# Fitting an antibody to the loops of a CAP domain

A tyrosine sits on one loop of the target, with side chains from both antibody chains gathered around it. The target is a CAP domain-containing protein from Actinomycetes, and the binder is an antibody Fv. Every structure and outcome here comes from computational prediction of the interface, and none is measured.

The target sequence: MTSLEKQVFDNVNAQRTANGCAALVVDASLQKAAHDYAAEMVRTHNFSHTSASGKSPTDRVKDAGYTRGGVGENIAMGFEGDPNGVVNNATYGWMSSSGHRANILNCGYTRTGVGYDSGNIDPNYADGSWVQVFG

The starting antibody: VH: QVQLVESGGNVVQPGRSLRLSCTASGFNIDSYDTHWVRQAPDKGLEWVAIIKPEEDDKFYADSVKGRFTISRDNSKDTLYLQMNSLRAEDTAVYYCAKGRSRLVGMSGFDVWGQGTTVTVSS VL: DIQMTQSPSTLSASVGDRVTITCRASQSVLKRLAWYQQKPGKAPKLLIYKASILESGVPSRFSGSGSGTEFTLTISGLQPDDFATYYCQQLYSYFTFGQGTKVEIK

Here is the predicted structure of the unmutated complex.
């Protein structure tokens, strides 16, 4: 887990504990899946929960060695170098989006991984690629 | 051709309500951030509200929060602004505008309507 | 709230001049800044997004620069069509506009 990935992890856990959920712990397989997919979205110019090769979040975590079921995923494009903005930006942060917020505040998740790539997914948009996977 | 057309501007008394409409063509209104922006006579631009494409997330400027409601009807490709408890300072030309970005709307507003005029006076 | 301050409020210039308009944010907005041109009775037109990227169809005499809290719009070789009011807008946290800069014929 890199410094910016750790800062996203810490920001998400702060939101969880403030809202009555237990803090997540890093899972090595979820971490690998998230880190690799953030880079893959940049490489393939594909911003989607379905990869360019047709893999779902469940497929990607299984490929990374995760054996439990019930995964969720948050992705973001932009916010280069801004881990607080990814989570907490008042307009576009994950906590300001109903679907992304629901994943962060799902108290049934106990494990996570966070990925960041500084590259550009779409040349008409800001740099940065972020993935959080929950399990 | 991407286009936005506002309607519903009128002269109303303080305390009254008014509903503005903005019809989109050439794009699906549920695929982009859409906004209301206003401009008082001989004044600058003031952002008023946003509705985001997924999950209908909505945000407002402090000056209108609690009084104005942004909404949309995707089947008609139409954006709305419900304006309640109108005040003299709400007098402005109201524009609807489209976010440039399909997924993350931090890249400016690339399409604007012609504006519709709201006058609040006794 | 992030406040945006433009300077100058008005400038007078001649065709062919190089003009520079400055925009200052009360806190960092990274490169989440757009520039607009507005002519009387018309809607604003997007010129520049992400501080420095020209919107399609905008003449290359327009350029933008800056990041964080200080930004500039430059028009190199002012044309008759460029006499208008210019606004900056931050898009980092909500969507605040500067107060505008009117560019007038000298």

Numbering runs sequentially along each chain rather than following an antibody scheme. That tyrosine is target Y92, and its neighbours include heavy D33, heavy M106 and light F95. Each step tries a swap or two on the baseline, the best design so far.

## The CDR3 loops and their surroundings

True or false: would heavy S107T outperform the starting design? False, the two are predicted to tie. This CDR-H3 serine only grazes target N124. Threonine's extra methyl group adds no more than a brush with target Y125, and the baseline keeps serine.

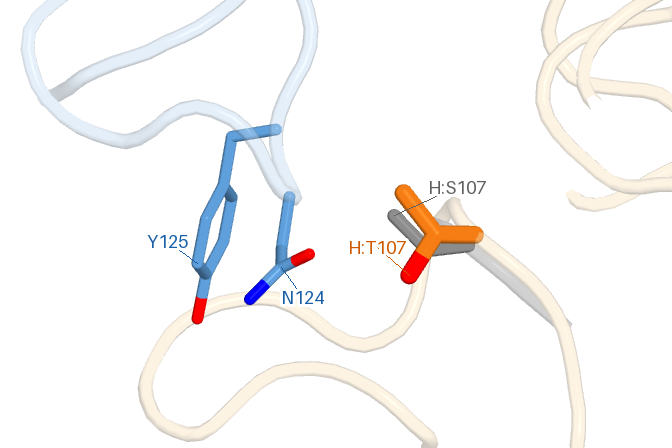
Heavy S107T near target N124 and Y125, with the old side chain gray, the new one orange and target residues blue. Each close-up shows one of several predicted models, with close polar atoms joined by dashes; only those that persist from model to model count as bonds in the text.

Is light Y92F worse at binding than the baseline? Yes, it is predicted to be worse. This CDR-L3 tyrosine rests against target D82 and hydrogen-bonds to it, while its backbone bonds to target N89. Phenylalanine lacks the hydroxyl that suits a carboxylate, a plausible cause, though the variant cannot be placed reliably. Tyrosine stays.

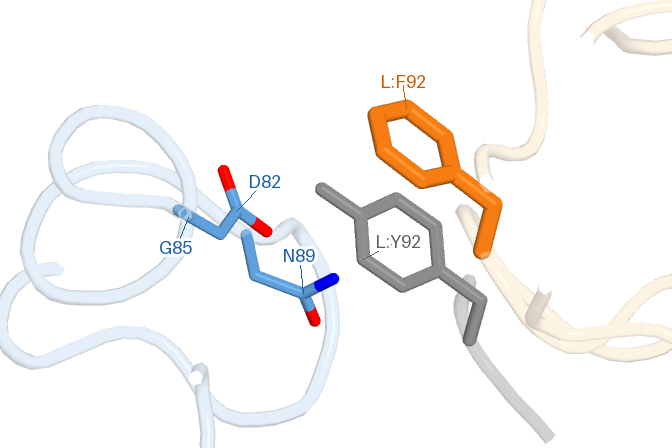
Light Y92F with target D82, G85 and N89.

Do heavy D33E and heavy S101Q together reduce binding? No, predicted binding holds. In CDR-H1, either acid lies against target Y92 and hydrogen-bonds to it. In CDR-H3, glutamine keeps serine's contact with target Y125 and reaches target N124, bonding to its backbone. That reach brings the pair no net advantage, so neither swap is kept.

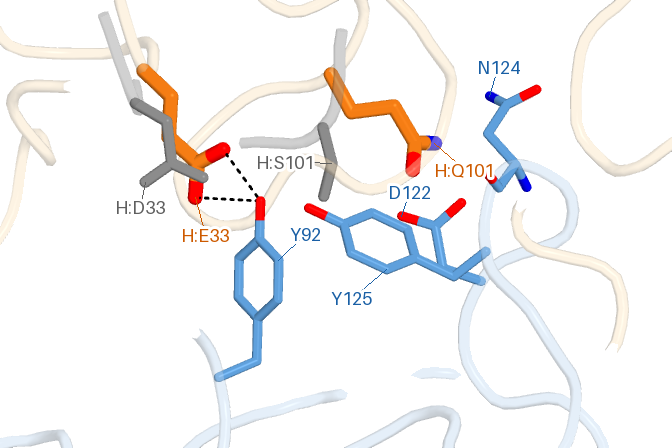
Heavy S101Q and D33E with target Y92, D122, N124 and Y125.

What does light L91Y do to binding? It is predicted to impair it, and is dropped. This CDR-L3 leucine has no consistent contact with the target, and the variant's pose is uncertain, so contacts offer no explanation. Perhaps the larger ring disturbs the antibody's own packing.

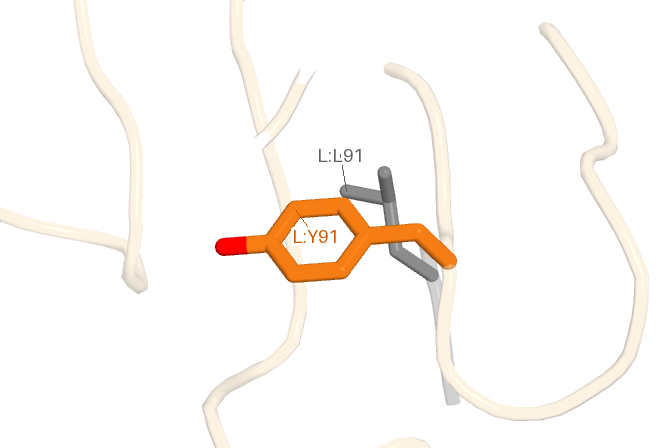
Light L91Y, with no target residue close enough to draw.

## Across the light chain's face

Is the light R32Y variant a weaker or stronger partner? Stronger, by the prediction, and it becomes the baseline. The CDR-L1 arginine only skims target G78, F79 and E80. Tyrosine hydrogen-bonds to the backbone of target F79 and settles against target A126. A rigid ring with a polar tip seems to fit here better than a flexible, charged chain.

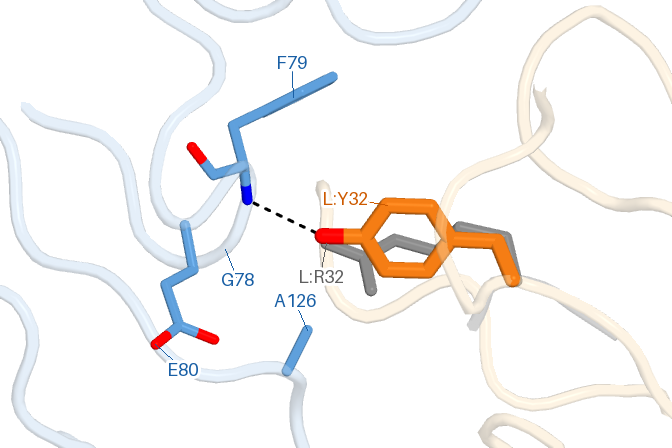
Light R32Y with target G78, F79, E80 and A126.

True or false: would heavy L103T with light K50F beat the baseline? True, the pair is predicted to bind better, and both swaps carry forward. In CDR-H3, the smaller threonine gives up leucine's contact with target F47. In CDR-L2, phenylalanine trades lysine's bond to the backbone of target Y125 for packing against that residue, and still touches target A126. The backbone of heavy G105 also gains a bond to target Y125. This step alone cannot divide the credit.

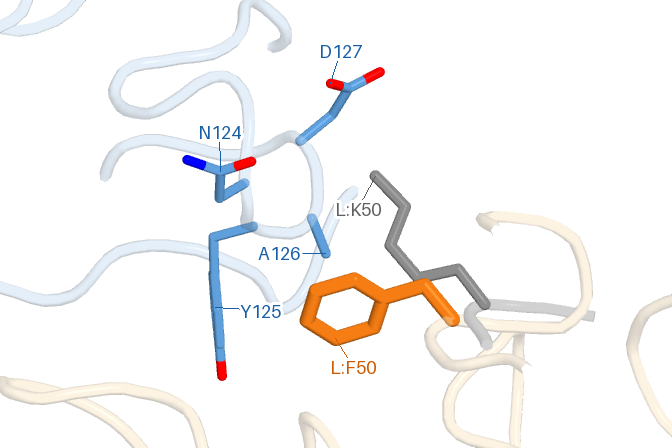
Light K50F with target N124, Y125, A126 and D127.

Is light Y92H worse at binding than the baseline? Yes, it is modelled as worse and set aside. Histidine keeps the backbone bond to target N89 but loses tyrosine's hold on target F79 and D82, probably because it is too short. Light Y32 and heavy G105 lose their hydrogen bonds too, and new contacts along CDR-H3 apparently cannot compensate.

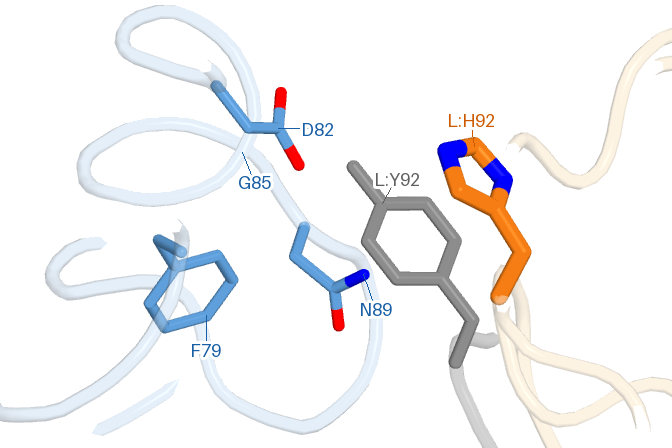
Light Y92H with target F79, D82, G85 and N89.

Does light L30Y reduce binding? No, it increases predicted binding and joins the baseline. The CDR-L1 leucine leans on target D82 but offers its charge no polar partner. Tyrosine keeps the contact and adds a hydrogen bond, which plausibly outweighs the loss of packing between heavy S101 and target Y125.

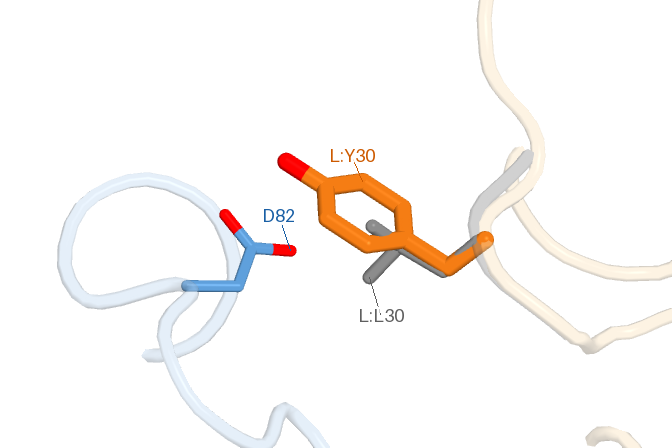
Light L30Y beside target D82.

## Around target N124 and Y125

What does the reversal light F50K do to binding? It impairs modelled binding, so phenylalanine is retained. Lysine regains its bond to the backbone of target Y125 and touches target Y125 and A126. However, heavy G105 loses its bond to target Y125, and heavy V104 shifts from target M77 to target Y92. With light position 50 now isolated, a nonpolar side chain appears to support the neighbouring CDR-H3 better.

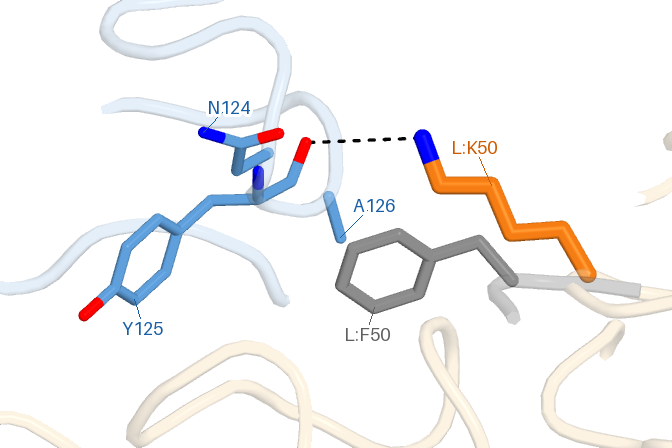
Light F50K with target N124, Y125 and A126.

Is the heavy R100D variant a weaker or stronger partner? Weaker, the prediction suggests, and arginine stays. This CDR-H3 residue only brushes target N124, and aspartate only brushes target Y92. Such faint contacts do not explain the result, though the charge reversal may affect the loop's shape or its longer-range electrostatics.

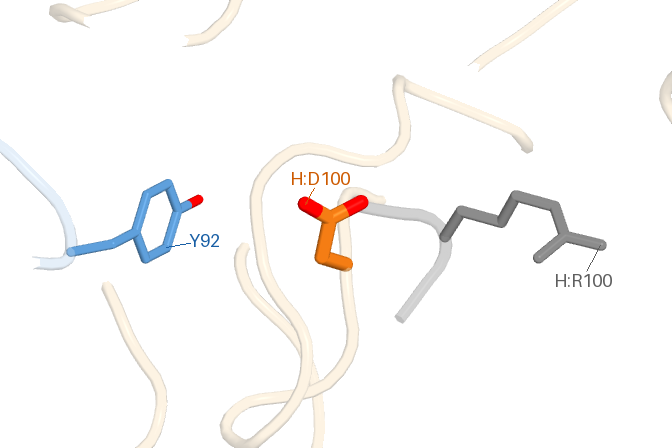
Heavy R100D near target Y92, with the old binder laid onto the new pose.

True or false: would light F50L outperform the baseline? True, it is predicted to, and leucine is adopted. Both side chains lie against target Y125, and elsewhere heavy F59 loses contact with target S96, so the contacts leave the gain unexplained. An aromatic ring is evidently unnecessary here, and a smaller hydrophobic group may simply fit more easily.

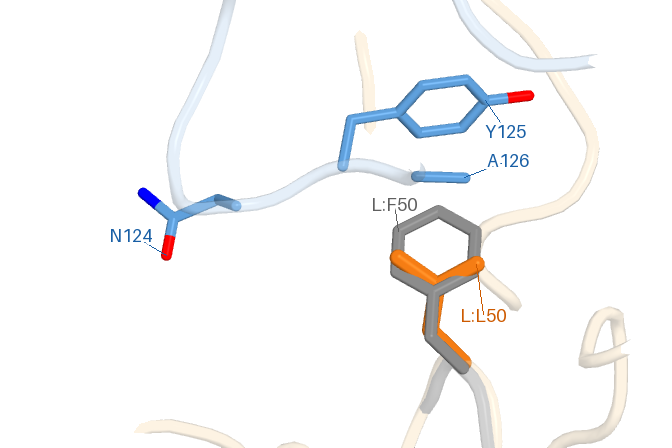
Light F50L with target N124, Y125 and A126.

## CDR-L3 and the light framework

Is light F95N worse at binding than the baseline? No, it is predicted to be equivalent. Asparagine abandons the ring's packing against target T91 and Y92. Meanwhile heavy I50 meets target T91, and heavy K52 and F59 engage target S96, which may make up the difference. The baseline is unchanged.

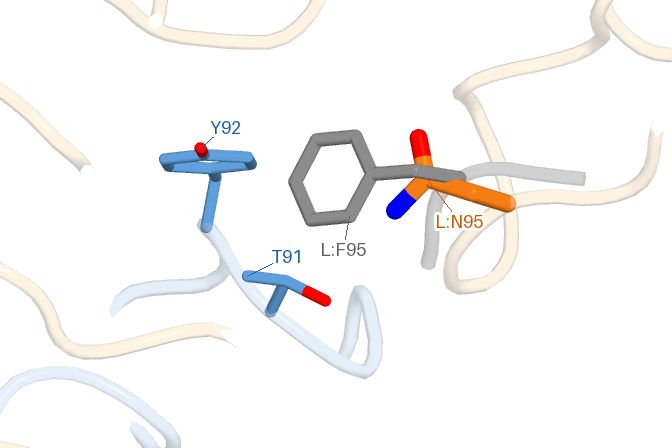
Light F95N with target T91 and Y92.

Do light Y49F and light S93N reduce binding? No, computed binding holds. Without its hydroxyl, the framework ring rests against target N124 instead of hydrogen-bonding to it. In CDR-L3, serine grazes target A90 and T91, and asparagine grazes only the alanine. The exchange looks roughly even, and neither swap carries forward.

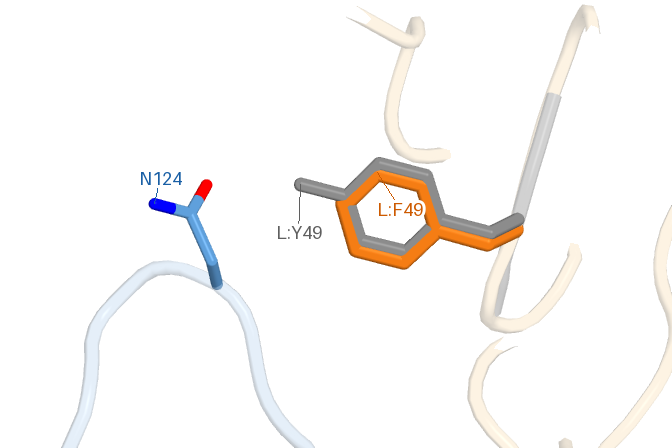
Light Y49F beside target N124.

What does light Y94G do to binding? It leaves predicted binding about the same, and is not adopted. Tyrosine lies against target A90 and bonds through its backbone to target T91, whereas glycine keeps only a faint touch on that threonine. The contacts do not show why losing so much is tolerated.

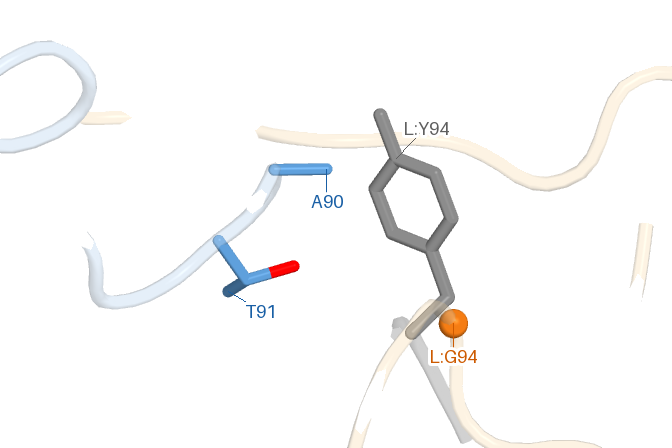
Light Y94G with target A90 and T91.

Is the light Y92T variant a weaker or stronger partner? Far weaker in the prediction, so tyrosine remains. Threonine has a hydroxyl too, but probably cannot bring it to target D82 or cover target F79 as the ring does. The variant has no trustworthy pose to confirm that reading.

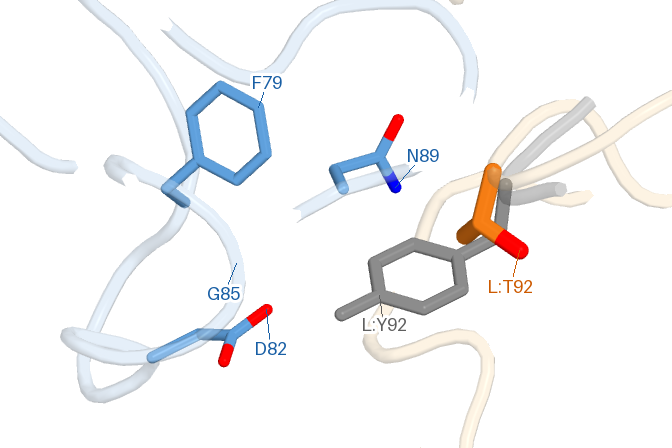
Light Y92T with target F79, D82, G85 and N89.

## The heavy loops and CDR-L1

True or false: would heavy E55D with light Y32L outperform the baseline? False, the pair is predicted to fall far short and is discarded. In CDR-H2, aspartate keeps glutamate's contact with target S98 and adds a bond to the backbone of target G99. In CDR-L1, leucine loses the bond to target F79 and scarcely reaches target A126. Among other shifts, light Y92 leaves target F79 and heavy G105 loses its bond to target Y125. The earlier gain from light R32Y makes the lost tyrosine a suspect, but neither swap is tested alone.

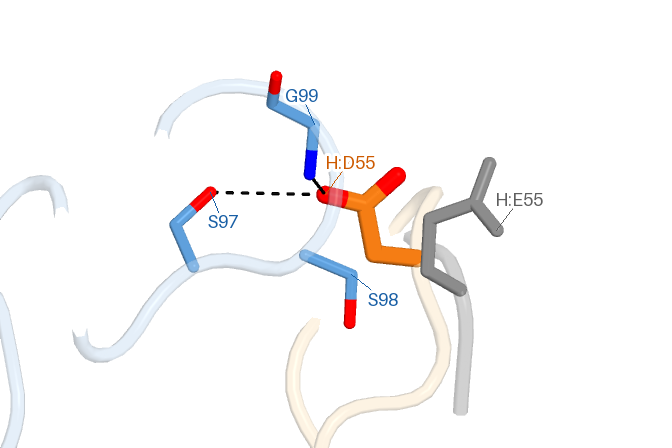
Heavy E55D with target S97, S98 and G99.

Is heavy G105P worse at binding than the baseline? Yes, it is predicted to be worse, and glycine stays. Proline preserves the backbone bond to target Y125 and adds packing against target Y92, so the contacts do not account for the decline. Its rigid ring may strain a CDR-H3 shape that glycine adopts easily.

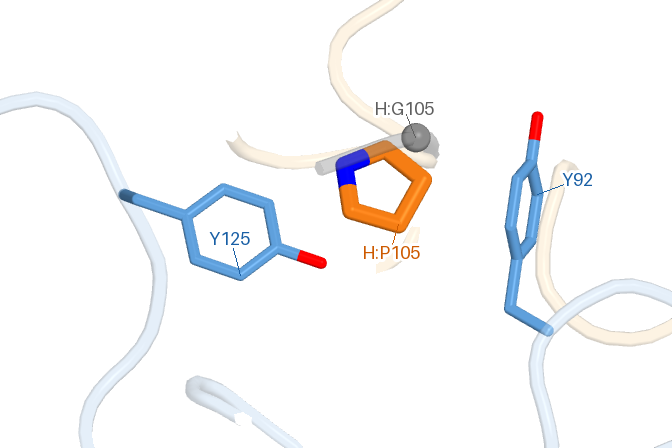
Heavy G105P with target Y92 and Y125.

## The whole interface

The best design carries heavy L103T and light L30Y, R32Y and K50L, the last by way of phenylalanine. It is predicted to bind far better than the start, with a confidently modelled interface.

Its sequence: VH: QVQLVESGGNVVQPGRSLRLSCTASGFNIDSYDTHWVRQAPDKGLEWVAIIKPEEDDKFYADSVKGRFTISRDNSKDTLYLQMNSLRAEDTAVYYCAKGRSRTVGMSGFDVWGQGTTVTVSS VL: DIQMTQSPSTLSASVGDRVTITCRASQSVYKYLAWYQQKPGKAPKLLIYLASILESGVPSRFSGSGSGTEFTLTISGLQPDDFATYYCQQLYSYFTFGQGTKVEIK

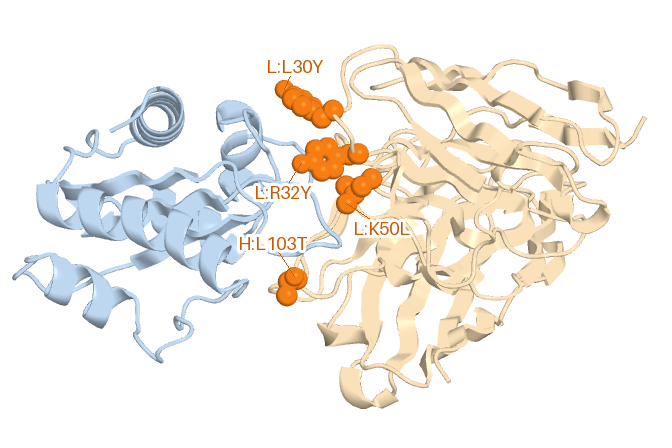
The final complex, with the target pale blue, the binder pale orange and side chains that differ from the start as orange spheres.

The predictions favor light-chain tyrosines around target F79 and D82, where a ring can pack while its hydroxyl finds a polar partner. Light Y92 engages both residues, and phenylalanine, histidine and threonine all fall short there. Light Y32 bonds to the backbone of target F79. Light Y30 rests on target D82, although its hydrogen bond does not persist in the final model.

Beside target Y125, they favor a hydrophobic residue at light position 50, with leucine ahead of phenylalanine and phenylalanine ahead of lysine. Heavy V104 and M106 supply further nonpolar packing, though neither is varied, and the contribution of heavy T103 is never isolated. The rings of light Y94 and F95 each appear dispensable when removed separately.

The predictions argue against proline at heavy G105, aspartate at heavy R100 and tyrosine at light L91. Above all, they favor keeping both ring and hydroxyl at light positions 32 and 92.